Designing a minibinder against an HTH iclR-type domain-containing protein

The site on this HTH iclR-type domain-containing protein from Porphyrobacter sp. CACIAM 03H1 poses a problem of mixed chemistry. Leucine, isoleucine, valine and proline side chains lie close to hydroxyl groups and to charges of both signs, so a binder has to cover nonpolar surface while leaving polar groups with either a partner or access to water.

Target sequence: MINDLHRAAQSSGSYAAVNDSSYADDACLEAAKMLQAQRQKRFSYFSNRAMFTDLCWDILLCLFIGDAEARSASLGELSGAANCSPSTALRWLNVLVEEGIVRIVNHSEHVPEIGVALSAQGHSTMRRYLIDVATDSAPAMQP

The starting design is a 63-residue minibinder that meets the site with two helices: MNEKLIKEVKKIKKEIDDILFEMLSKEFIKKHKGESNGKILKALAGINEEVDILFEEIIEELQ

Predicted structure:
Amino acid sequence: MINDLHRAAQSSGSYAAVNDSSYADDACLEAAKMLQAQRQKRFSYFSNRAMFTDLCWDILLCLFIGDAEARSASLGELSGAANCSPSTALRWLNVLVEEGIVRIVNHSEHVPEIGVALSAQGHSTMRRYLIDVATDSAPAMQP
Amino acid sequence: MNEKLIKEVKKIKKEIDDILFEMLSKEFIKKHKGESNGKILKALAGINEEVDILFEEIIEELQ
Repeated sequence: MINDLHRAAQSSGSYAAVNDSSYADDACLEAAKMLQAQRQKRFSYFSNRAMFTDLCWDILLCLFIGDAEARSASLGELSGAANCSPSTALRWLNVLVEEGIVRIVNHSEHVPEIGVALSAQGHSTMRRYLIDVATDSAPAMQP
Repeated sequence: MNEKLIKEVKKIKKEIDDILFEMLSKEFIKKHKGESNGKILKALAGINEEVDILFEEIIEELQ
């Protein structure tokens, strides 16, 4: 049992066994700090705090990821990704459209097939936030 | 016992969500066609929100 830090192979080499629970506790603390900071940074980029519900935030992340991966997003796909009912997804879609963060990209009378995307404003704001988060979370060795 | 009741409550919630989705969908389309001022849509959205809250509270109480 050899101690010291972690890192070299798993860093896990032969050194880390005695510190495994201490290392895990430190990793949990750092993860909590990162998550707290990520959540706090949203206030610097978005003024409407009602948008900080978990569901609304999941929708925004899903739309950003989909746009970056060149996939269309439909209301039905957002409902599935956010793990919420279609009625709840539609409620949040209406809020996001009224806030100018999201836009309808193709109409359909079959509402689950309505195409949804970030507006230019929404995309720019999300991108700036995500760059800030990524810069602050520059990789350190992870367990 | 409560597991069976929780399953029945979730089934009722699903049925309500389906009805609300149909109503919300009609009003959403009307609003985006300029055929509505959105007041009914807003009221239905408020009902959807309360249904979500109340059913979550019921499920939490039964656990």

Nothing here comes from a binding experiment, as every structure and outcome is computed. In each round a script makes one or more mutations in the best design so far, and the variant is compared with that design.

Round 1 tries F21V/D52F, which underperforms the starting design in silico by a wide margin. The binder's Phe21, on helix 1, lies against target Pro86, Ser87, Leu90, Val111 and Pro112, while its Asp52, on helix 2, forms a hydrogen bond to target Thr88 and a salt bridge with Arg91. Valine offers much less surface than the ring, and phenylalanine cannot replace the carboxylate's bonds. The variant has no reliable modelled placement, and either change could be responsible. Neither is kept.

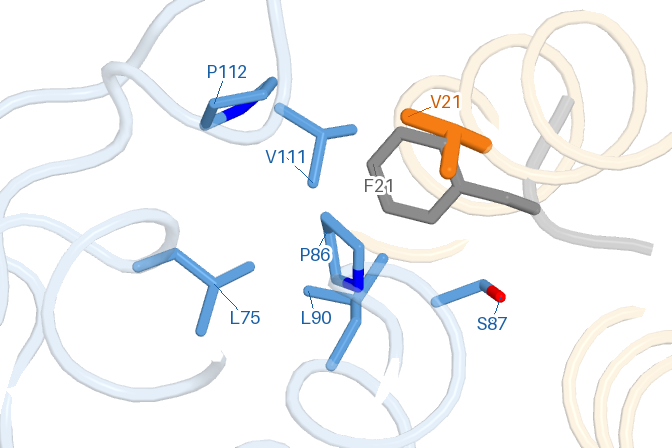
F21V beside target Pro86, Ser87, Leu90, Val111 and Pro112, with the old side chain gray, the new one orange and target residues blue. These views use one predicted model apiece and draw its polar contacts as dashes; the text follows the consensus of the predictions, so the two can differ.

Round 2 makes F28Y/N48D, and the variant is expected to be a weaker binder, so the starting design stays. Binder Phe28 rests on target Leu90, Leu93, Asn94 and Ile114, and binder Asn48 hydrogen-bonds to target Ser87 and Arg91. Tyrosine adds a hydroxyl to the ring, while aspartate trades the amide's hydrogen-bond donor for a negative charge. The new complex is too uncertain to show which matters.

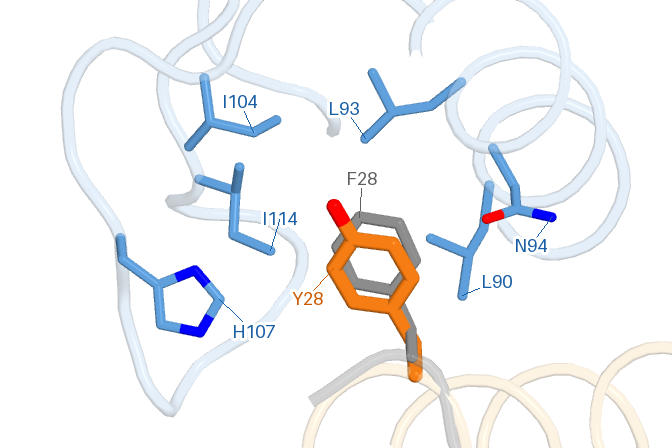
F28Y with target Leu90, Leu93, Asn94, Ile104, His107 and Ile114.

In round 3, F21H/S25A/E49Q/D52N underperforms badly in silico and is dropped. Histidine puts a smaller, more polar ring where binder Phe21 covers mostly nonpolar surface, and asparagine removes the charge that pairs binder Asp52 with target Arg91. The other mutations alter binder Ser25, which touches target Val111, and binder Glu49, which lies along target Arg91. No dependable arrangement emerges, and the four effects cannot be separated.

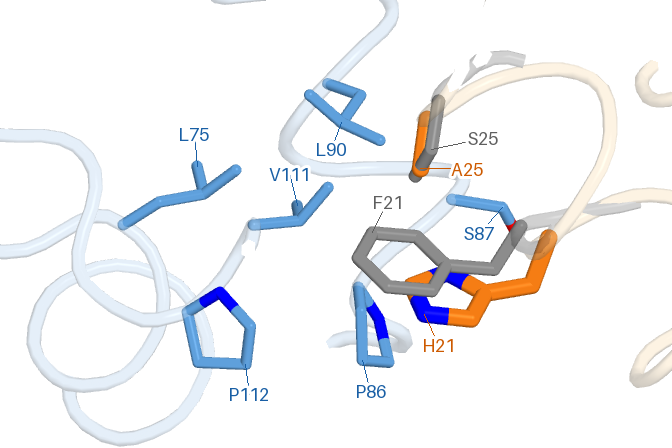
F21H/S25A with target Pro86, Ser87, Leu90, Val111 and Pro112.

Round 4 combines D17I/L41F/N48S/D52T, and weaker binding is expected, leaving the starting design in place. Binder Asp17, Asn48 and Asp52 supply hydrogen bonds to the target's Ser87, Thr88 and Arg91 cluster, whereas binder Leu41 only grazes target Asn94. Isoleucine, serine and threonine may be unable to sustain that polar network, although the model cannot position the variant well enough to confirm it.

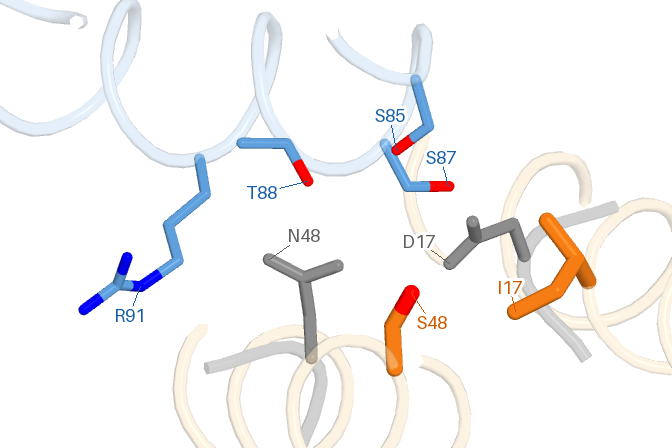
D17I/N48S with target Ser85, Ser87, Thr88 and Arg91.

Round 5 tests L41F alone, and it outperforms the starting design in silico. Where the binder's leucine hardly reaches target Asn94, phenylalanine settles against both Asn94 and Leu90. Elsewhere, binder His32 gains contact with target His107, and binder Asp17 loses its hydrogen bond to target Ser87. The larger ring probably helps by covering more of the nonpolar patch, a benefit apparently masked by its companions in round 4. L41F is carried forward.

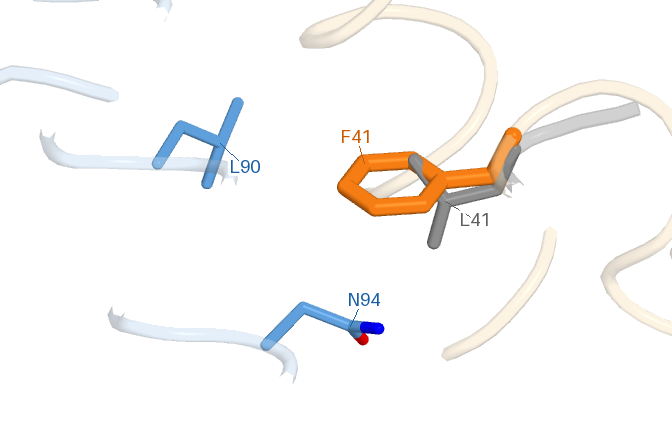
L41F with target Leu90 and Asn94.

Round 6 introduces F28N, which is expected to be a far weaker binder than the best design so far and is discarded. In that design, binder Phe28 sits against target Leu90 and Ile114. With asparagine there, no convincing complex is predicted. This single mutation isolates the position, and suggests that a small polar amide is a poor substitute for a broad ring against these aliphatic side chains.

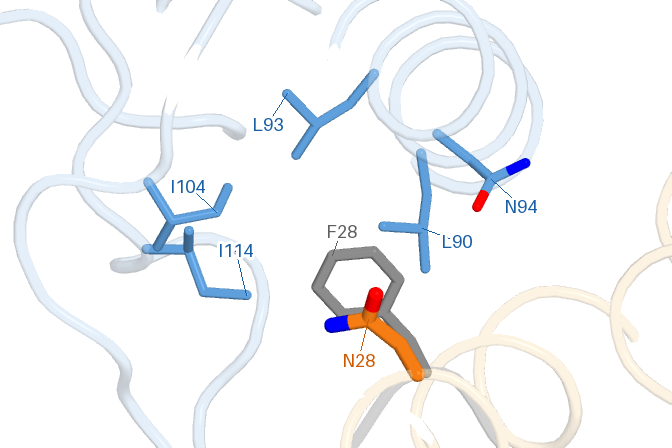
F28N with target Leu90, Leu93, Asn94, Ile104 and Ile114.

With L20Q/F28E/K33Y/E49W, round 7 underperforms heavily in silico, and nothing is retained. Glutamate brings a charge to where binder Phe28 meets target Leu90 and Ile114, and tyrosine cannot keep the salt bridge from binder Lys33 to target Glu109. Binder Leu20, which skims target Ser87, turns polar, and binder Glu49, beside target Arg91, becomes much bulkier. Losing the ring at 28 is a plausible cause given round 6, but the variant's placement is unresolved and the others may contribute.

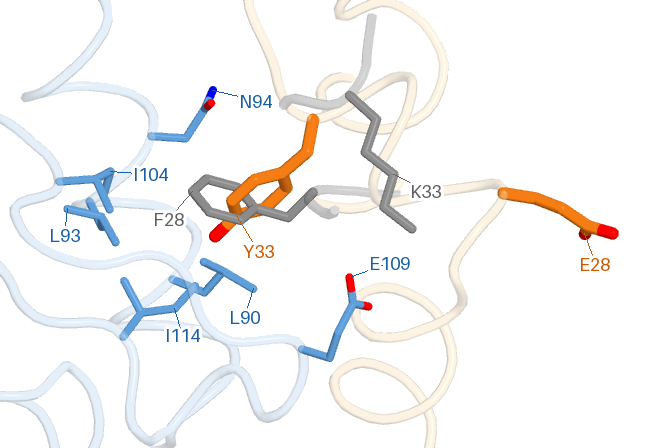
F28E/K33Y, laid onto the earlier design's pose, with target Leu90, Leu93, Asn94, Glu109 and Ile114.

Round 8 brings L24M/E49Q, and the result is expected to be a stronger binder. Binder Leu24 touches target Ser87, and the longer, more flexible methionine keeps that contact while also reaching Arg91. Binder Gln49 lies along target Arg91 as the glutamate did, so that contact does not seem to need a negative charge. Fuller packing around the arginine may explain the gain, though neither mutation is tested alone. Both join L41F in the best design so far.

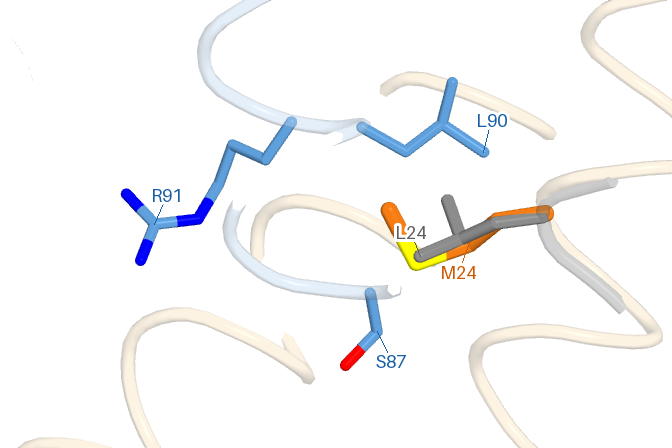
L24M with target Ser87, Leu90 and Arg91.

In round 9, F28N/Q49L greatly underperforms in silico and is set aside. Binder Phe28 at this stage contacts target Leu90, Leu93, Asn94, Ile104 and Ile114, and binder Gln49 contacts target Arg91. The variant yields no trustworthy binding geometry. That echoes F28N alone, so the round says little about leucine at binder position 49.

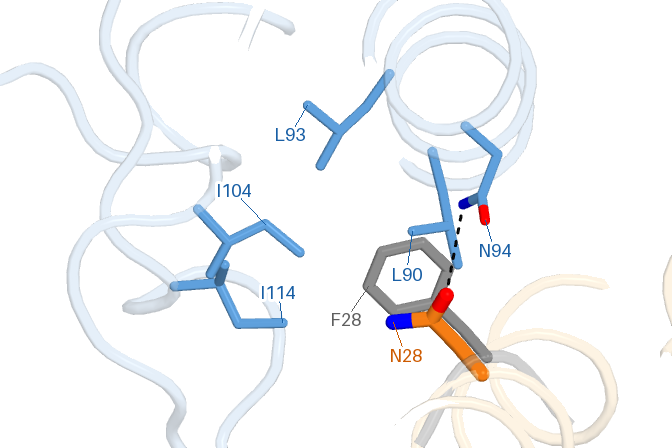
F28N among target Leu90, Leu93, Asn94, Ile104 and Ile114.

Round 10 tries A45S/Q49R, which performs about as well in silico as the best design so far. Both binder positions touch target Arg91 before and after. The new arginine places a positive charge near the target's own, yet no net penalty appears, perhaps because a flexible side chain can keep its charge solvated. The pair is not adopted.

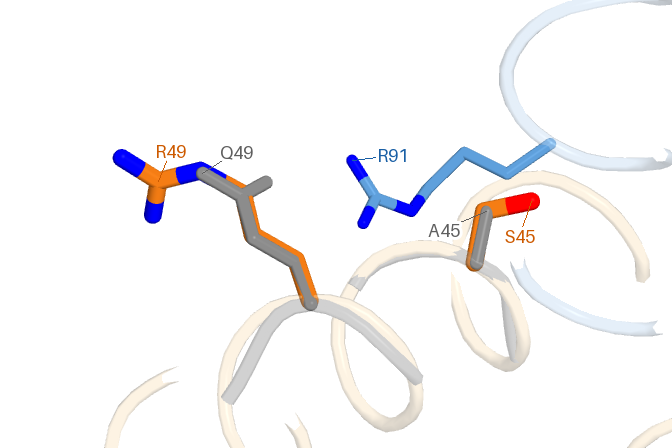
A45S/Q49R with target Arg91.

Round 11 makes L20V/D52S, giving what is expected to be a weaker binder. Binder position 20 has only glancing contact with target Ser87 either way. Serine at binder position 52, however, gives up the hydrogen bond to target Thr88 and the salt bridge with Arg91, and merely brushes Thr88. That loss is the likelier cause, and a new contact between binder Met24 and target Leu90 does not rescue the variant. Both mutations are dropped.

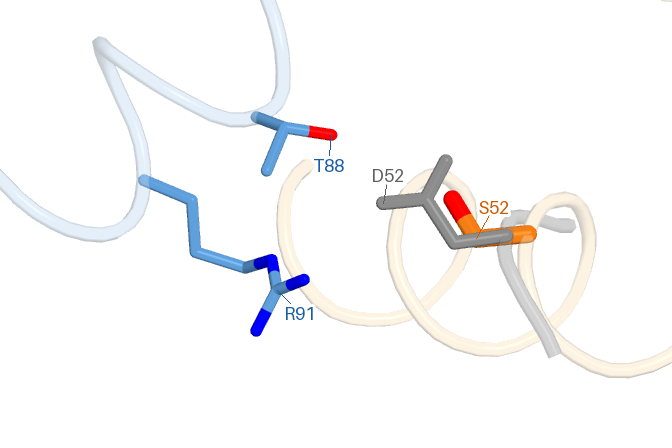
D52S with target Thr88 and Arg91.

Round 12 tests K11E, and predicted binding is essentially unchanged. Neither lysine nor glutamate at this position on binder helix 1 makes lasting contact with the target, which probably explains why reversing the charge matters so little. The binder keeps Lys11.

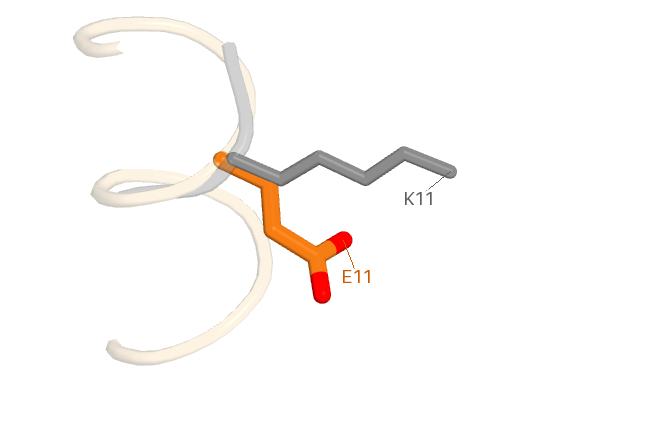
K11E, with no target residue close enough to be drawn.

In round 13, F28Y/I29L/H32E/A43I outperforms the best design so far in silico, and all four mutations are carried forward. Binder Tyr28 retains the ring's contacts with target Leu90 and Ile114 but loses those with Leu93, Asn94 and Ile104. Binder Leu29 meets target Glu109 and Val111 just as isoleucine did. Binder His32 grazes target Val97 and His107, its glutamate replacement grazes only His107, and binder position 43 has no persistent target contact in either form. The salt bridge from binder Lys31 to target Glu98 also disappears.

These contacts do not explain the improvement, and no single mutation can take the credit. Tyrosine is evidently acceptable at binder position 28 in this setting, which casts suspicion on N48D in round 2.

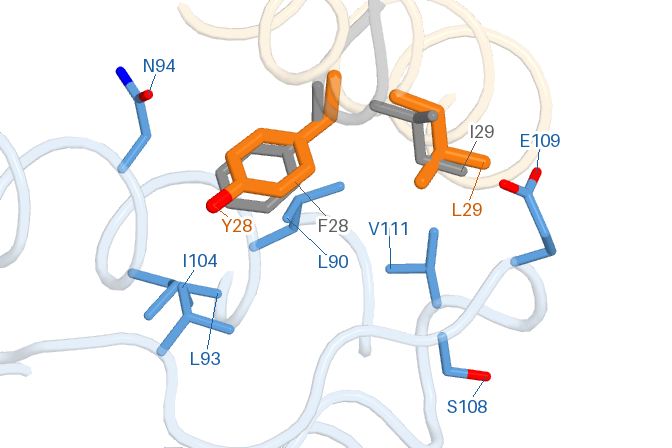
F28Y/I29L with target Leu90, Leu93, Asn94, Ile104, Glu109 and Val111.

Round 14 applies K11E to the updated design, and the two come out roughly level in silico. Binder position 11 again stays clear of the interface with either charge, and the mutation is left out.

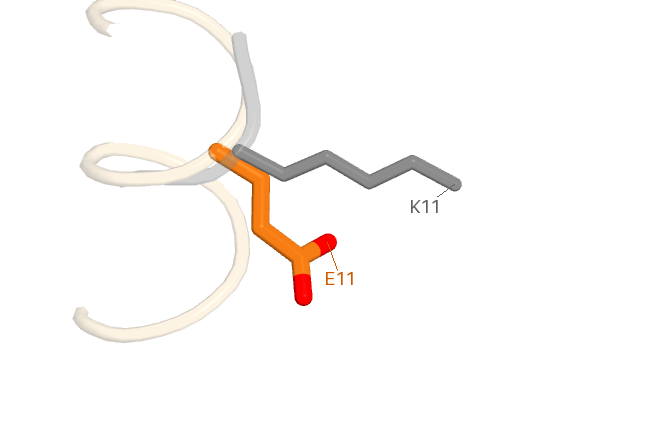
K11E on the binder, with no target residue near enough to show.

Round 15 introduces D52L, which underperforms in silico and is not kept. Binder Asp52 hydrogen-bonds to target Thr88 and pairs with Arg91, whereas leucine makes only faint contact with them. Since leucine has a similar branched shape but no polar group, the carboxylate's chemistry appears to be what counts, in agreement with round 11.

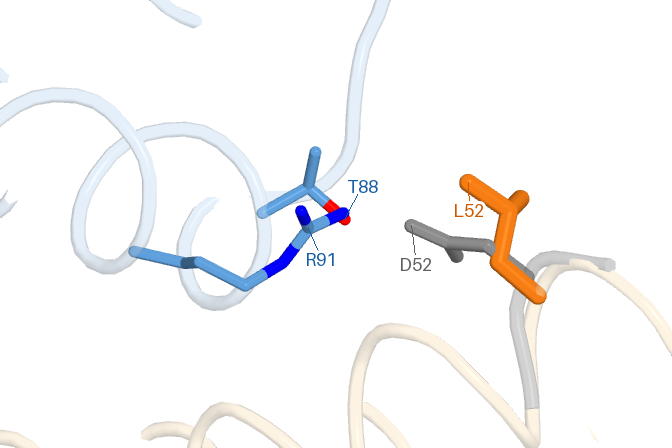
D52L with target Thr88 and Arg91.

Round 16 makes N48A, and a much weaker binder is expected. Binder Asn48 hydrogen-bonds to target Ser87, Thr88 and Arg91 and nestles against Ser87 and Arg91, while alanine holds no stable contact at all. A salt bridge appears between binder Lys42 and target Glu98 but does not make up the difference. The amide, able both to donate and to accept hydrogen bonds, seems to anchor this polar cluster, and the binder keeps Asn48.

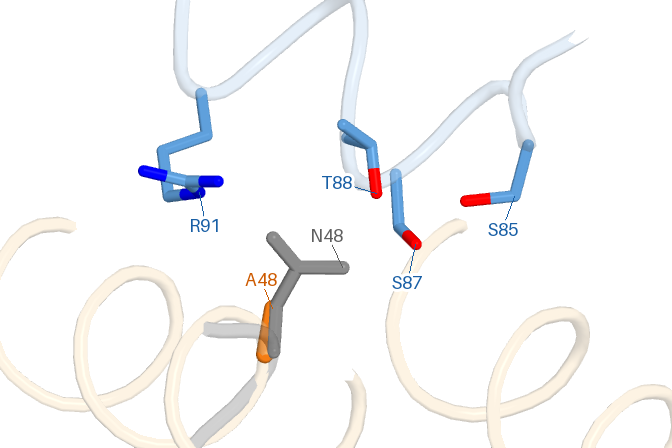
N48A with target Ser85, Ser87, Thr88 and Arg91.

The best design overall is the one from round 13, carrying L24M/F28Y/I29L/H32E/L41F/A43I/E49Q. It far outperforms the starting design in silico, and its interface is predicted with confidence.

Final sequence: MNEKLIKEVKKIKKEIDDILFEMMSKEYLKKEKGESNGKIFKILAGINQEVDILFEEIIEELQ

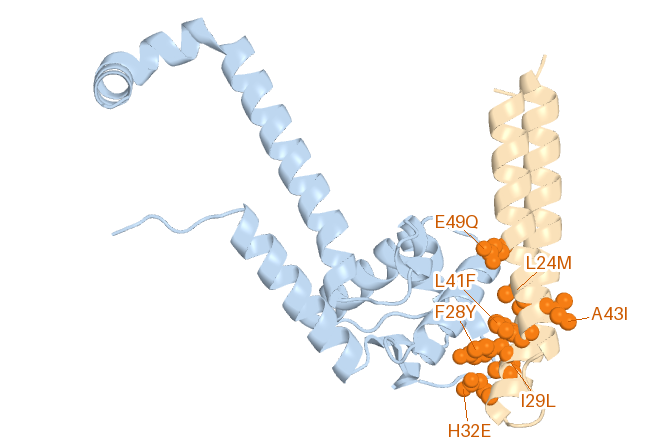
The whole final complex, with the target pale blue, the binder pale orange and the side chains that differ from the start as orange spheres.

The predictions favor aromatic rings over the target's nonpolar surface around Leu90. Binder Phe21 covers the side toward target Pro86, Val111 and Pro112, phenylalanine or tyrosine at binder position 28 reaches target Ile114, and binder Phe41 spans target Leu90 and Asn94. Single mutations support the rings at 28 and 41, while the case for Phe21 rests on its contacts and on combined mutations.

At the target's Ser87, Thr88 and Arg91, the predictions favor specific polar partners: the amide of binder Asn48 and the carboxylate of binder Asp52, with the binder's Met24, Ala45 and Gln49 packed around the arginine. The final model also joins binder Lys31 to target Asn94 and binder Lys33 to target Glu109, though neither lysine is tested alone. Binder position 11 appears indifferent to charge reversal, and positions 45 and 49 allow some variation. The binder changes to avoid, on this computed evidence, are replacing the ring at 28 with a small polar or charged group, removing the amide at 48 or the carboxylate at 52, and probably making position 21 smaller or more polar.